# Nanobody substitutions at a helical site on a DUF5615 domain-containing protein

This site on a DUF5615 domain-containing protein posed a problem of mixed chemistry. Its helices presented tyrosine, leucine and alanine among polar groups and charges of both signs, so a binder had to cover nonpolar surface while accommodating neighbors that water already satisfied. All structures and binding effects described here were computed, and none was measured.

Target sequence, possibly a single domain of the protein: MRFLVDAQLPPALARYLSSAGHQAEHVYDIGLAAASDRIIWNYAVSNHAAIFTKDEDFVSMVGTSADAPPIVWVRVGNIGKQALLTWIEPMMARIISEIEAGEKLIEIT

Starting nanobody: QLQLVESGGGLVQAGGSMRLSCAASRNIEVYEMGWHRQAPGKQRELVAKIVFYYTYYADSVKGRFTISRDNTKNTVYLQMNSLKVEDTAVYYCAATDFLDGEEYWGQGTQVTVSS

Predicted complex (target, then binder):
Amino acid sequence: MRFLVDAQLPPALARYLSSAGHQAEHVYDIGLAAASDRIIWNYAVSNHAAIFTKDEDFVSMVGTSADAPPIVWVRVGNIGKQALLTWIEPMMARIISEIEAGEKLIEIT
Amino acid sequence: QLQLVESGGGLVQAGGSMRLSCAASRNIEVYEMGWHRQAPGKQRELVAKIVFYYTYYADSVKGRFTISRDNTKNTVYLQMNSLKVEDTAVYYCAATDFLDGEEYWGQGTQVTVSS
């Protein structure tokens, strides 16, 4: 599956996803770290990527677009990179299943 | 610095089995751990890797090789069954740290499969 990891989440998440058999990029890797949400959204649409983000603005954009990419909304406070990976890993099967079922907003808490 | 030490290599007859071990000098939970091999005159190739519970195998070893890990012992294993002469190579343990992207390699262990 193809993923784009937004700036509020660490590059370590993209490295994990890529190691686990996905095609994952962090916005830093593609020169979009300072880009607007619209630019990041358009890149994800064009590349058929689901977006990992903490940003509520992408969630709002899902409701206004017929062709929204899947948004994985990460609702966790400030935690370290290692804790984030160990917290996300057991949720990945559910996240993938919901995206494959056509869900456009996958909230993880 | 992560240090990796392979063991378990040697000589084995075709059709036989062998288990390689890779002892890591610290906790490996958030690492991609893998085995690569290099046969004489060939490029190094990924044989198997493990990331949490996700595993990958090269097509040439699927169904014959099994990668596993024991995080409490900081050790990764490669169980090799139904060995073929083509499996003859130096086997390297490798690790990639998800947190900073650094790669680490062991010194390698020779596996020789005789007919």

Residues are numbered sequentially along each chain, without an antibody numbering scheme.

In the starting model, all three binding loops met the target. From CDR1, V30 lay against target Q82 and E32 hydrogen-bonded to target S19. From CDR2, K49 bonded to the backbone of that serine, while V51, F52 and Y54 together covered target Y16, S19, A20, L85, T86 and E89. From CDR3, F98 and L99 made backbone hydrogen bonds to target R15.

## Round 1: Y to D at position 54

Substituting Y to D at position 54, in CDR2, left predicted binding about the same. The tyrosine had rested on target A20, whereas the aspartate sat near the like charge of target E89. Binder V51 and Y56 picked up contact with target A20, Y56 also hydrogen-bonding to its backbone, which may have compensated. The starting design was retained.

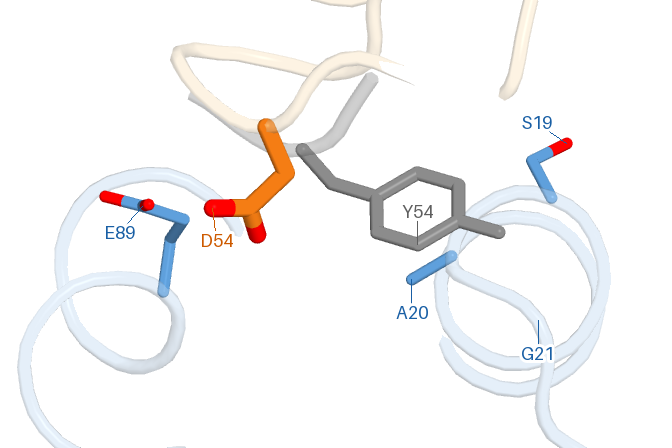
Y to D at position 54 beside target S19, A20, G21 and E89, with the old side chain gray, the new one orange and target residues blue. In every panel, a dashed line is a polar contact in that particular model; only those that persist from model to model count as bonds in the text.

## Round 2: F to N at position 52

With F to N at position 52, in CDR2, the nanobody was predicted to bind far more weakly. The phenylalanine had spanned target Y16, L85, T86 and E89, and the variant could not be placed reliably on the target. A small polar amide probably could not replace that broad nonpolar cover. F52 stayed.

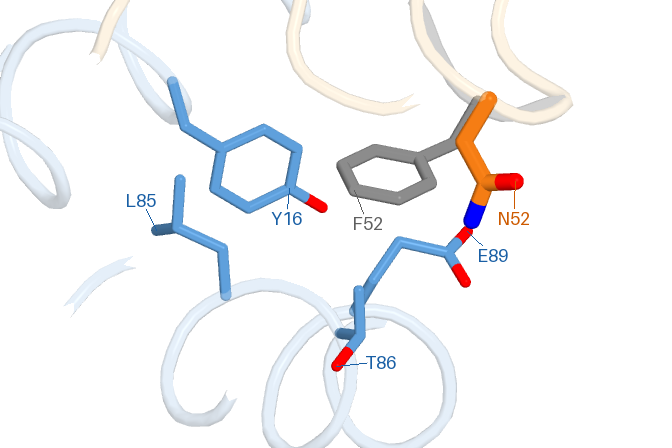
F to N at position 52, overlaid on the earlier design's pose, with target Y16, L85, T86 and E89.

## Round 3: F to H at position 52

Changing F to H at position 52 made predicted binding much weaker, and no dependable binding arrangement emerged. Histidine preserved a flat ring, but a smaller and more polar one. Together with the asparagine result, this suggested that the surface around target Y16 and L85 needed hydrophobic bulk. The substitution was dropped.

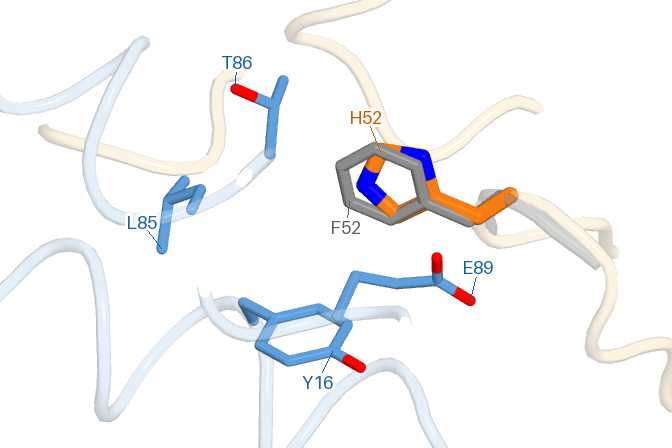
F to H at position 52, overlaid on the earlier design's pose, with target Y16, L85, T86 and E89.

## Round 4: E to H at position 29

The variant with E to H at position 29, in CDR1, was predicted to bind worse. Glutamate had only grazed target Q82 and T86, while histidine formed a hydrogen bond to that threonine. The contacts did not explain the decline, a reminder that an added hydrogen bond need not be a net gain. E29 remained.

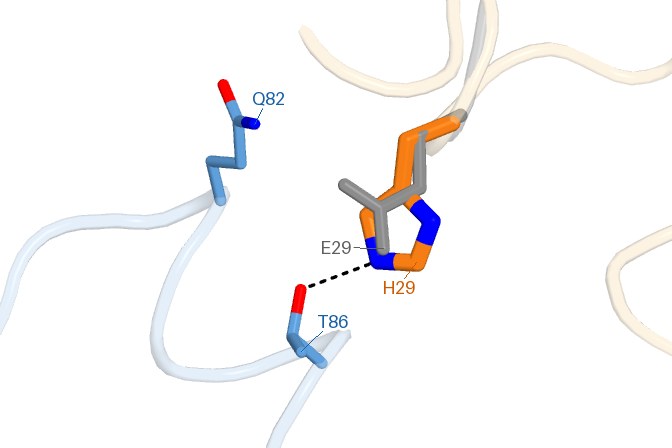
E to H at position 29, with target Q82 and T86.

## Round 5: V to I at position 51

After V to I at position 51, in CDR2, predicted binding was far weaker. Valine had fitted against target Y16 and S19, and the isoleucine variant had no convincing placement. Both side chains are hydrophobic and branched, so the likeliest reading was that the extra carbon did not fit. Valine was kept.

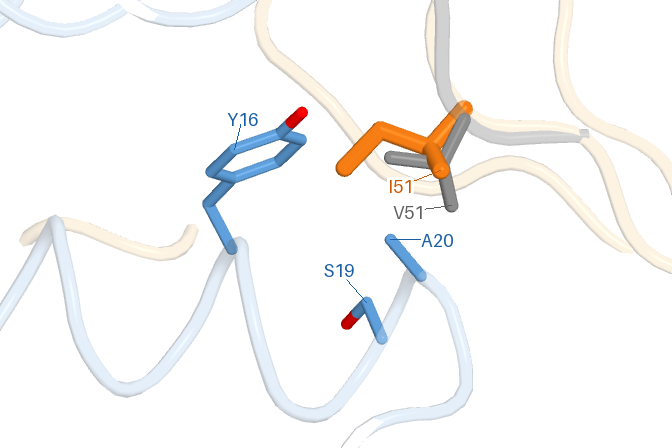
V to I at position 51, superimposed on the earlier design's pose, with target Y16, S19 and A20.

## Round 6: F to G at position 98

Substituting F to G at position 98, in CDR3, gave a design predicted to bind far worse. Phenylalanine had contacted target R15, Y16, S19 and L85 while its backbone bonded to the arginine. With glycine, the modelled complex became uncertain. Removing the side chain plausibly both emptied that space and loosened the loop, and the change was discarded.

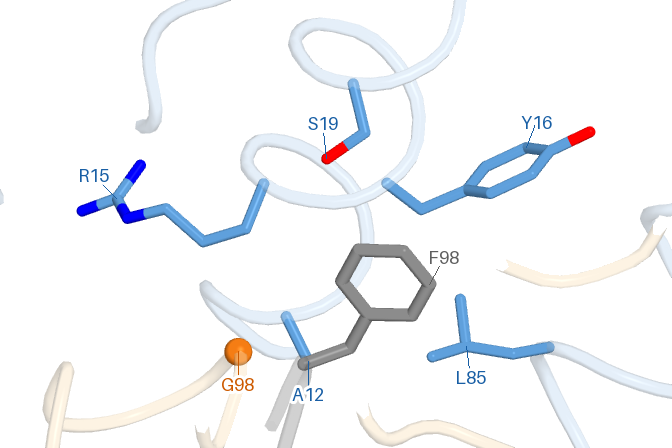
F to G at position 98, with target A12, R15, Y16, S19 and L85.

## Round 7: E to H at position 32

With E to H at position 32, in CDR1, the nanobody was predicted to bind much more weakly. Glutamate had lain against target S19 and hydrogen-bonded to it, but the variant yielded no trustworthy structure of the complex. A rigid ring may have been unable to fit where the flexible carboxylate side chain met the serine. E32 stayed.

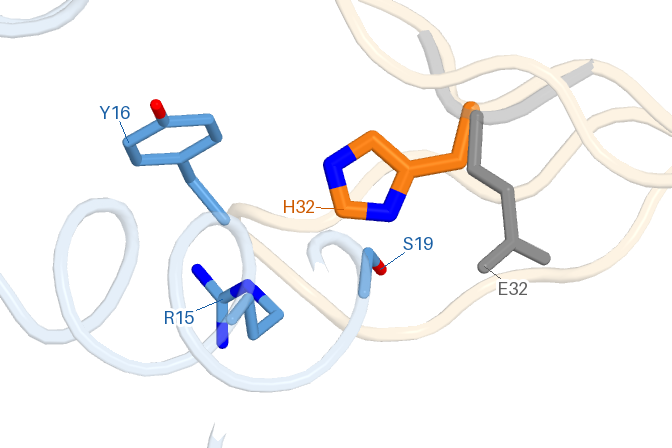
E to H at position 32, laid onto the earlier design's pose, with target R15, Y16 and S19.

## Round 8: E to A at position 32

Changing E to A at position 32 weakened predicted binding, though less severely than histidine had. Alanine lost the hydrogen bond and scarcely reached target S19. This suggested that the bond was useful and that histidine had carried a further penalty, perhaps crowding. The starting sequence was still the best design so far.

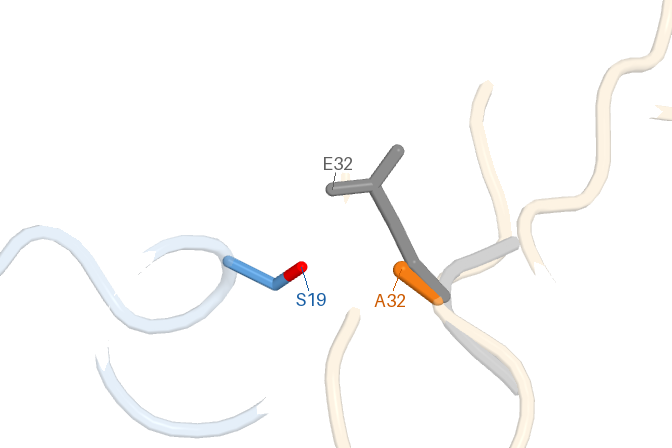
E to A at position 32, with target S19.

## Round 9: L to G at position 99

The substitution L to G at position 99, in CDR3, made predicted binding far weaker. Leucine had leaned on target K81 and Q82, with its backbone bonded to target R15. The glycine variant could not be positioned with confidence. Long polar side chains offer carbon surface too, and leucine probably used it while steadying the loop. L99 was retained.

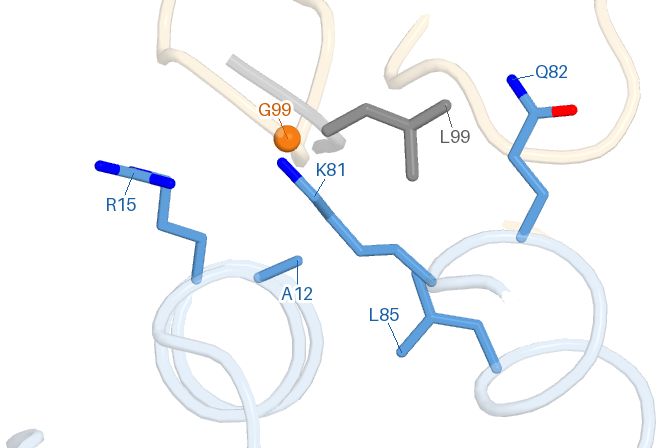
L to G at position 99, with target A12, R15, K81, Q82 and L85.

## Round 10: Y to S at position 53

With Y to S at position 53, in CDR2, the nanobody was predicted to bind more tightly. Tyrosine had merely brushed target E89, whereas serine hydrogen-bonded to it. Both carry a hydroxyl, but the shorter side chain apparently held it at a better distance from the carboxylate. This became the best design so far.

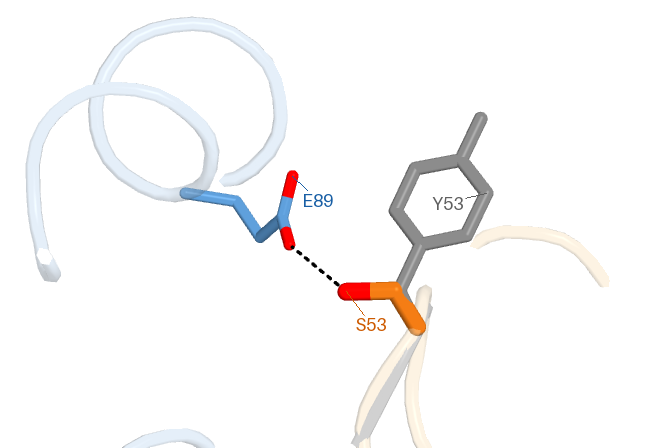
Y to S at position 53, with target E89.

## Round 11: T to F at position 96

Adding T to F at position 96, in CDR3, made predicted binding stronger. Threonine had made no consistent contact with the target, while phenylalanine settled against target R15. Aromatic rings suit both the carbon chain and the flat, positive head of arginine, which could account for the gain. F96 was carried forward alongside S53.

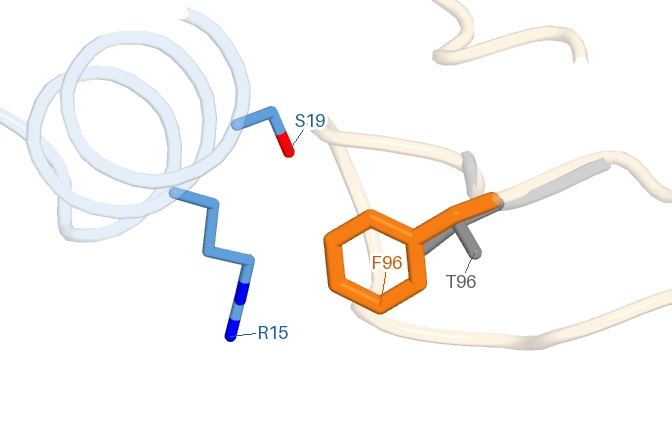
T to F at position 96, with target R15 and S19.

## Round 12: F to G at position 96

The variant with F to G at position 96 was predicted to bind far worse than the best design so far. The position lost its hold on target R15, and packing also lapsed between binder E29 and target T86 and between binder V30 and target L85. Neither glycine nor threonine engaged the arginine, supporting a role for the ring, and glycine may also have made the loop more mobile. F96 stayed.

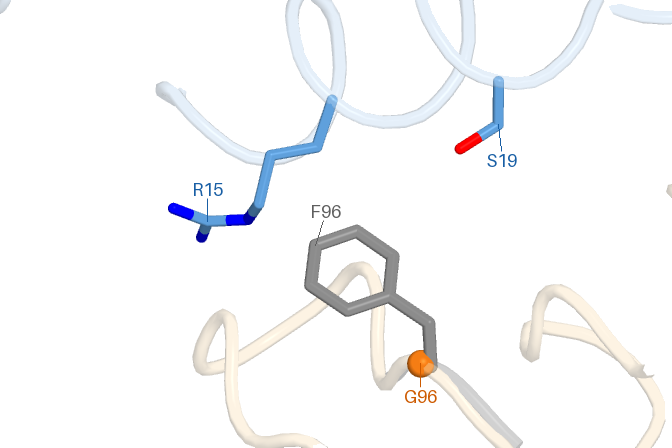
F to G at position 96, with target R15 and S19.

## Round 13: F to L at position 98

After F to L at position 98, the design was predicted to bind better. Leucine preserved the backbone bond to target R15 and the packing against target R15, Y16 and L85, but gave up target S19. Binder V51 shifted its contact from target Y16 to A20. Given the glycine result, position 98 seemed to need nonpolar bulk, with leucine perhaps fitting more easily in a loop that now carried F96.

The packing of binder E29 on target T86 and binder V30 on target L85 disappeared here too, so those losses alone were unlikely to explain the previous round. L98 joined S53 and F96 in the best design so far.

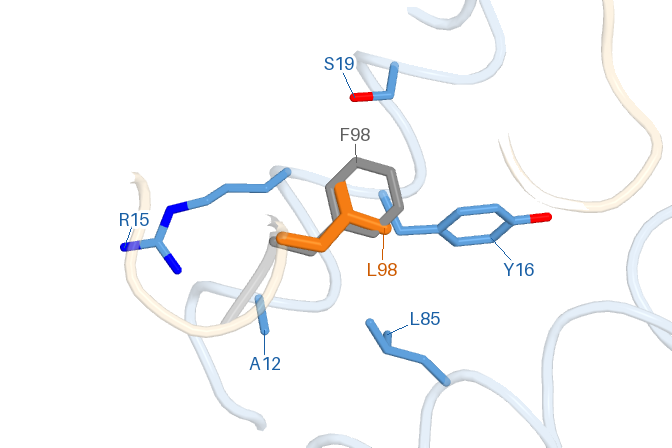
F to L at position 98, with target A12, R15, Y16, S19 and L85.

## Round 14: S to K at position 53

Substituting S to K at position 53 made predicted binding much weaker. Despite its opposite charge, lysine made only glancing contact with target E89, where serine had formed a hydrogen bond. Binder K49 also lost its bond to the backbone of target S19. Like tyrosine, lysine was probably too long to place its polar tip usefully. S53 remained.

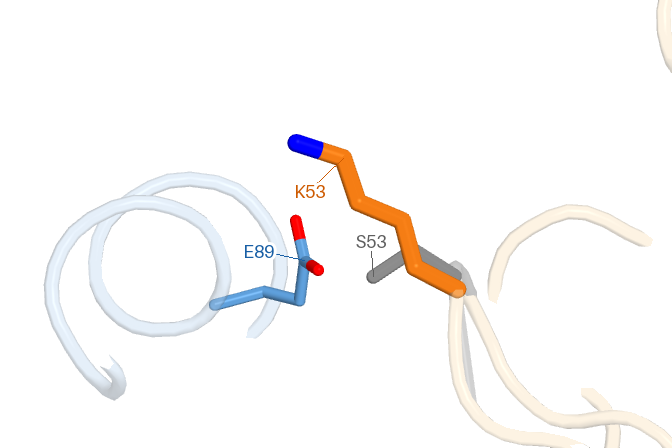
S to K at position 53, with target E89.

## Round 15: D to E at position 100

With D to E at position 100, in CDR3, predicted binding was essentially unchanged. Aspartate had skimmed target R15, and the longer glutamate formed a salt bridge with target K81. The cost of shedding water and ordering two flexible side chains may have cancelled the attraction. The substitution was not carried forward.

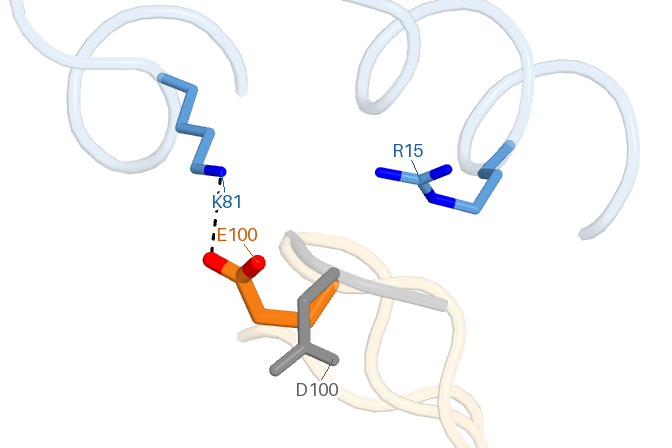
D to E at position 100, with target R15 and K81.

## Round 16: E to D at position 32

The variant with E to D at position 32 was predicted to bind about as well as the best design so far. Aspartate maintained both the hydrogen bond and the close contact with target S19. Set beside alanine and histidine, it suggested that the carboxylate mattered more than its exact reach. E32 was kept.

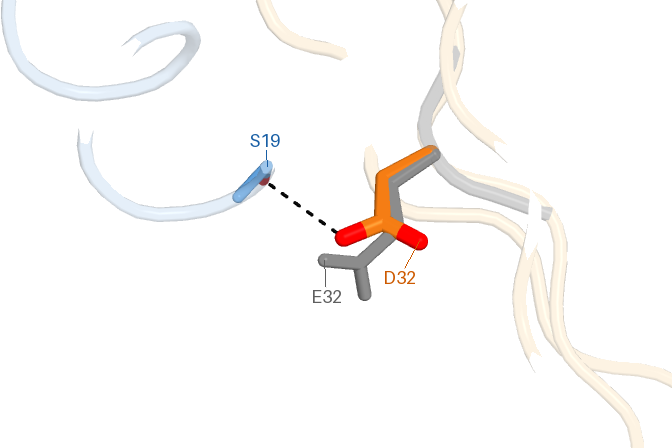
E to D at position 32, with target S19.

## Round 17: E to V at position 29

Changing E to V at position 29 made little difference to predicted binding. Glutamate had lightly touched target Q82 and T86, and valine just reached the threonine. The negative charge therefore seemed dispensable at this edge, leaving the earlier histidine result unexplained. Valine was not adopted.

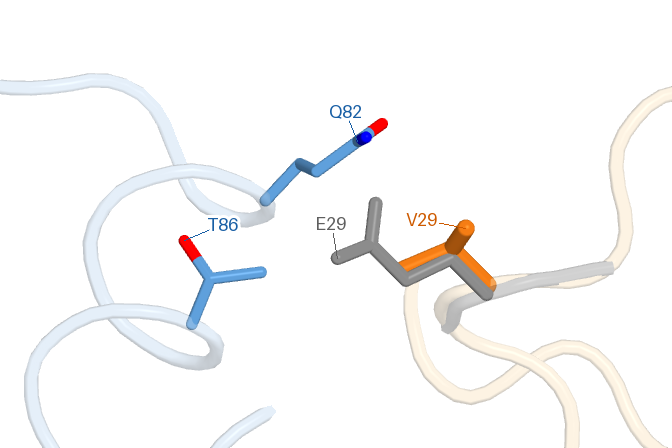
E to V at position 29, with target Q82 and T86.

## The resulting design

The best design overall came from round 13 and combined Y to S at position 53, T to F at position 96 and F to L at position 98. It was predicted to bind far more tightly than the starting nanobody, and its interface was modelled with confidence.

Final nanobody: QLQLVESGGGLVQAGGSMRLSCAASRNIEVYEMGWHRQAPGKQRELVAKIVFSYTYYADSVKGRFTISRDNTKNTVYLQMNSLKVEDTAVYYCAAFDLLDGEEYWGQGTQVTVSS

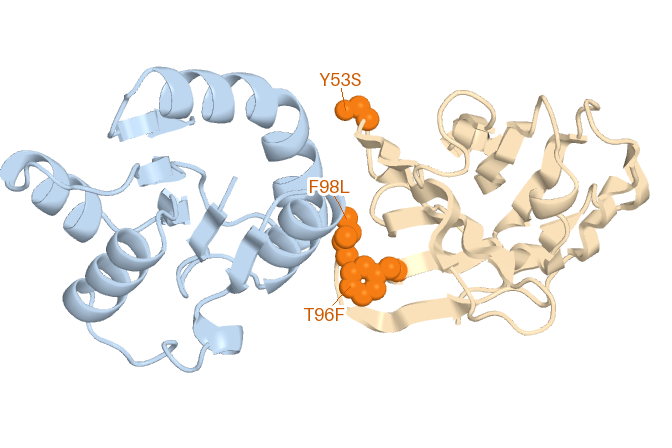
The whole final complex, with the target pale blue, the binder pale orange and side chains that differ from the start as orange spheres.

## What this target wants from a binder

The predictions favored well-fitted hydrophobic cover over target Y16 and L85, supplied by binder F52 and L98, with a compact valine at position 51 beside target S19 and A20. They also favored surrounding target R15 with a phenylalanine at position 96 and backbone hydrogen bonds from binder L98 and L99. The latter leucine additionally lay against target K81 and Q82 and made a backbone hydrogen bond to that lysine.

The favored polar groups were a short hydrogen-bond donor, serine, at position 53 facing target E89, and either acidic residue at position 32 facing target S19. Binder V30 and K49 also contacted the target but were never varied. Positions 29, 54 and 100 each tolerated a substitution without predicted benefit.

The predictions argued against glycine at positions 96, 98 and 99, polar replacements for F52, extra bulk at 51, long side chains at 53, histidine at 29 or 32, and alanine at 32. Across this site, they appeared to reward side chains of the right size and shape more than added charge pairing.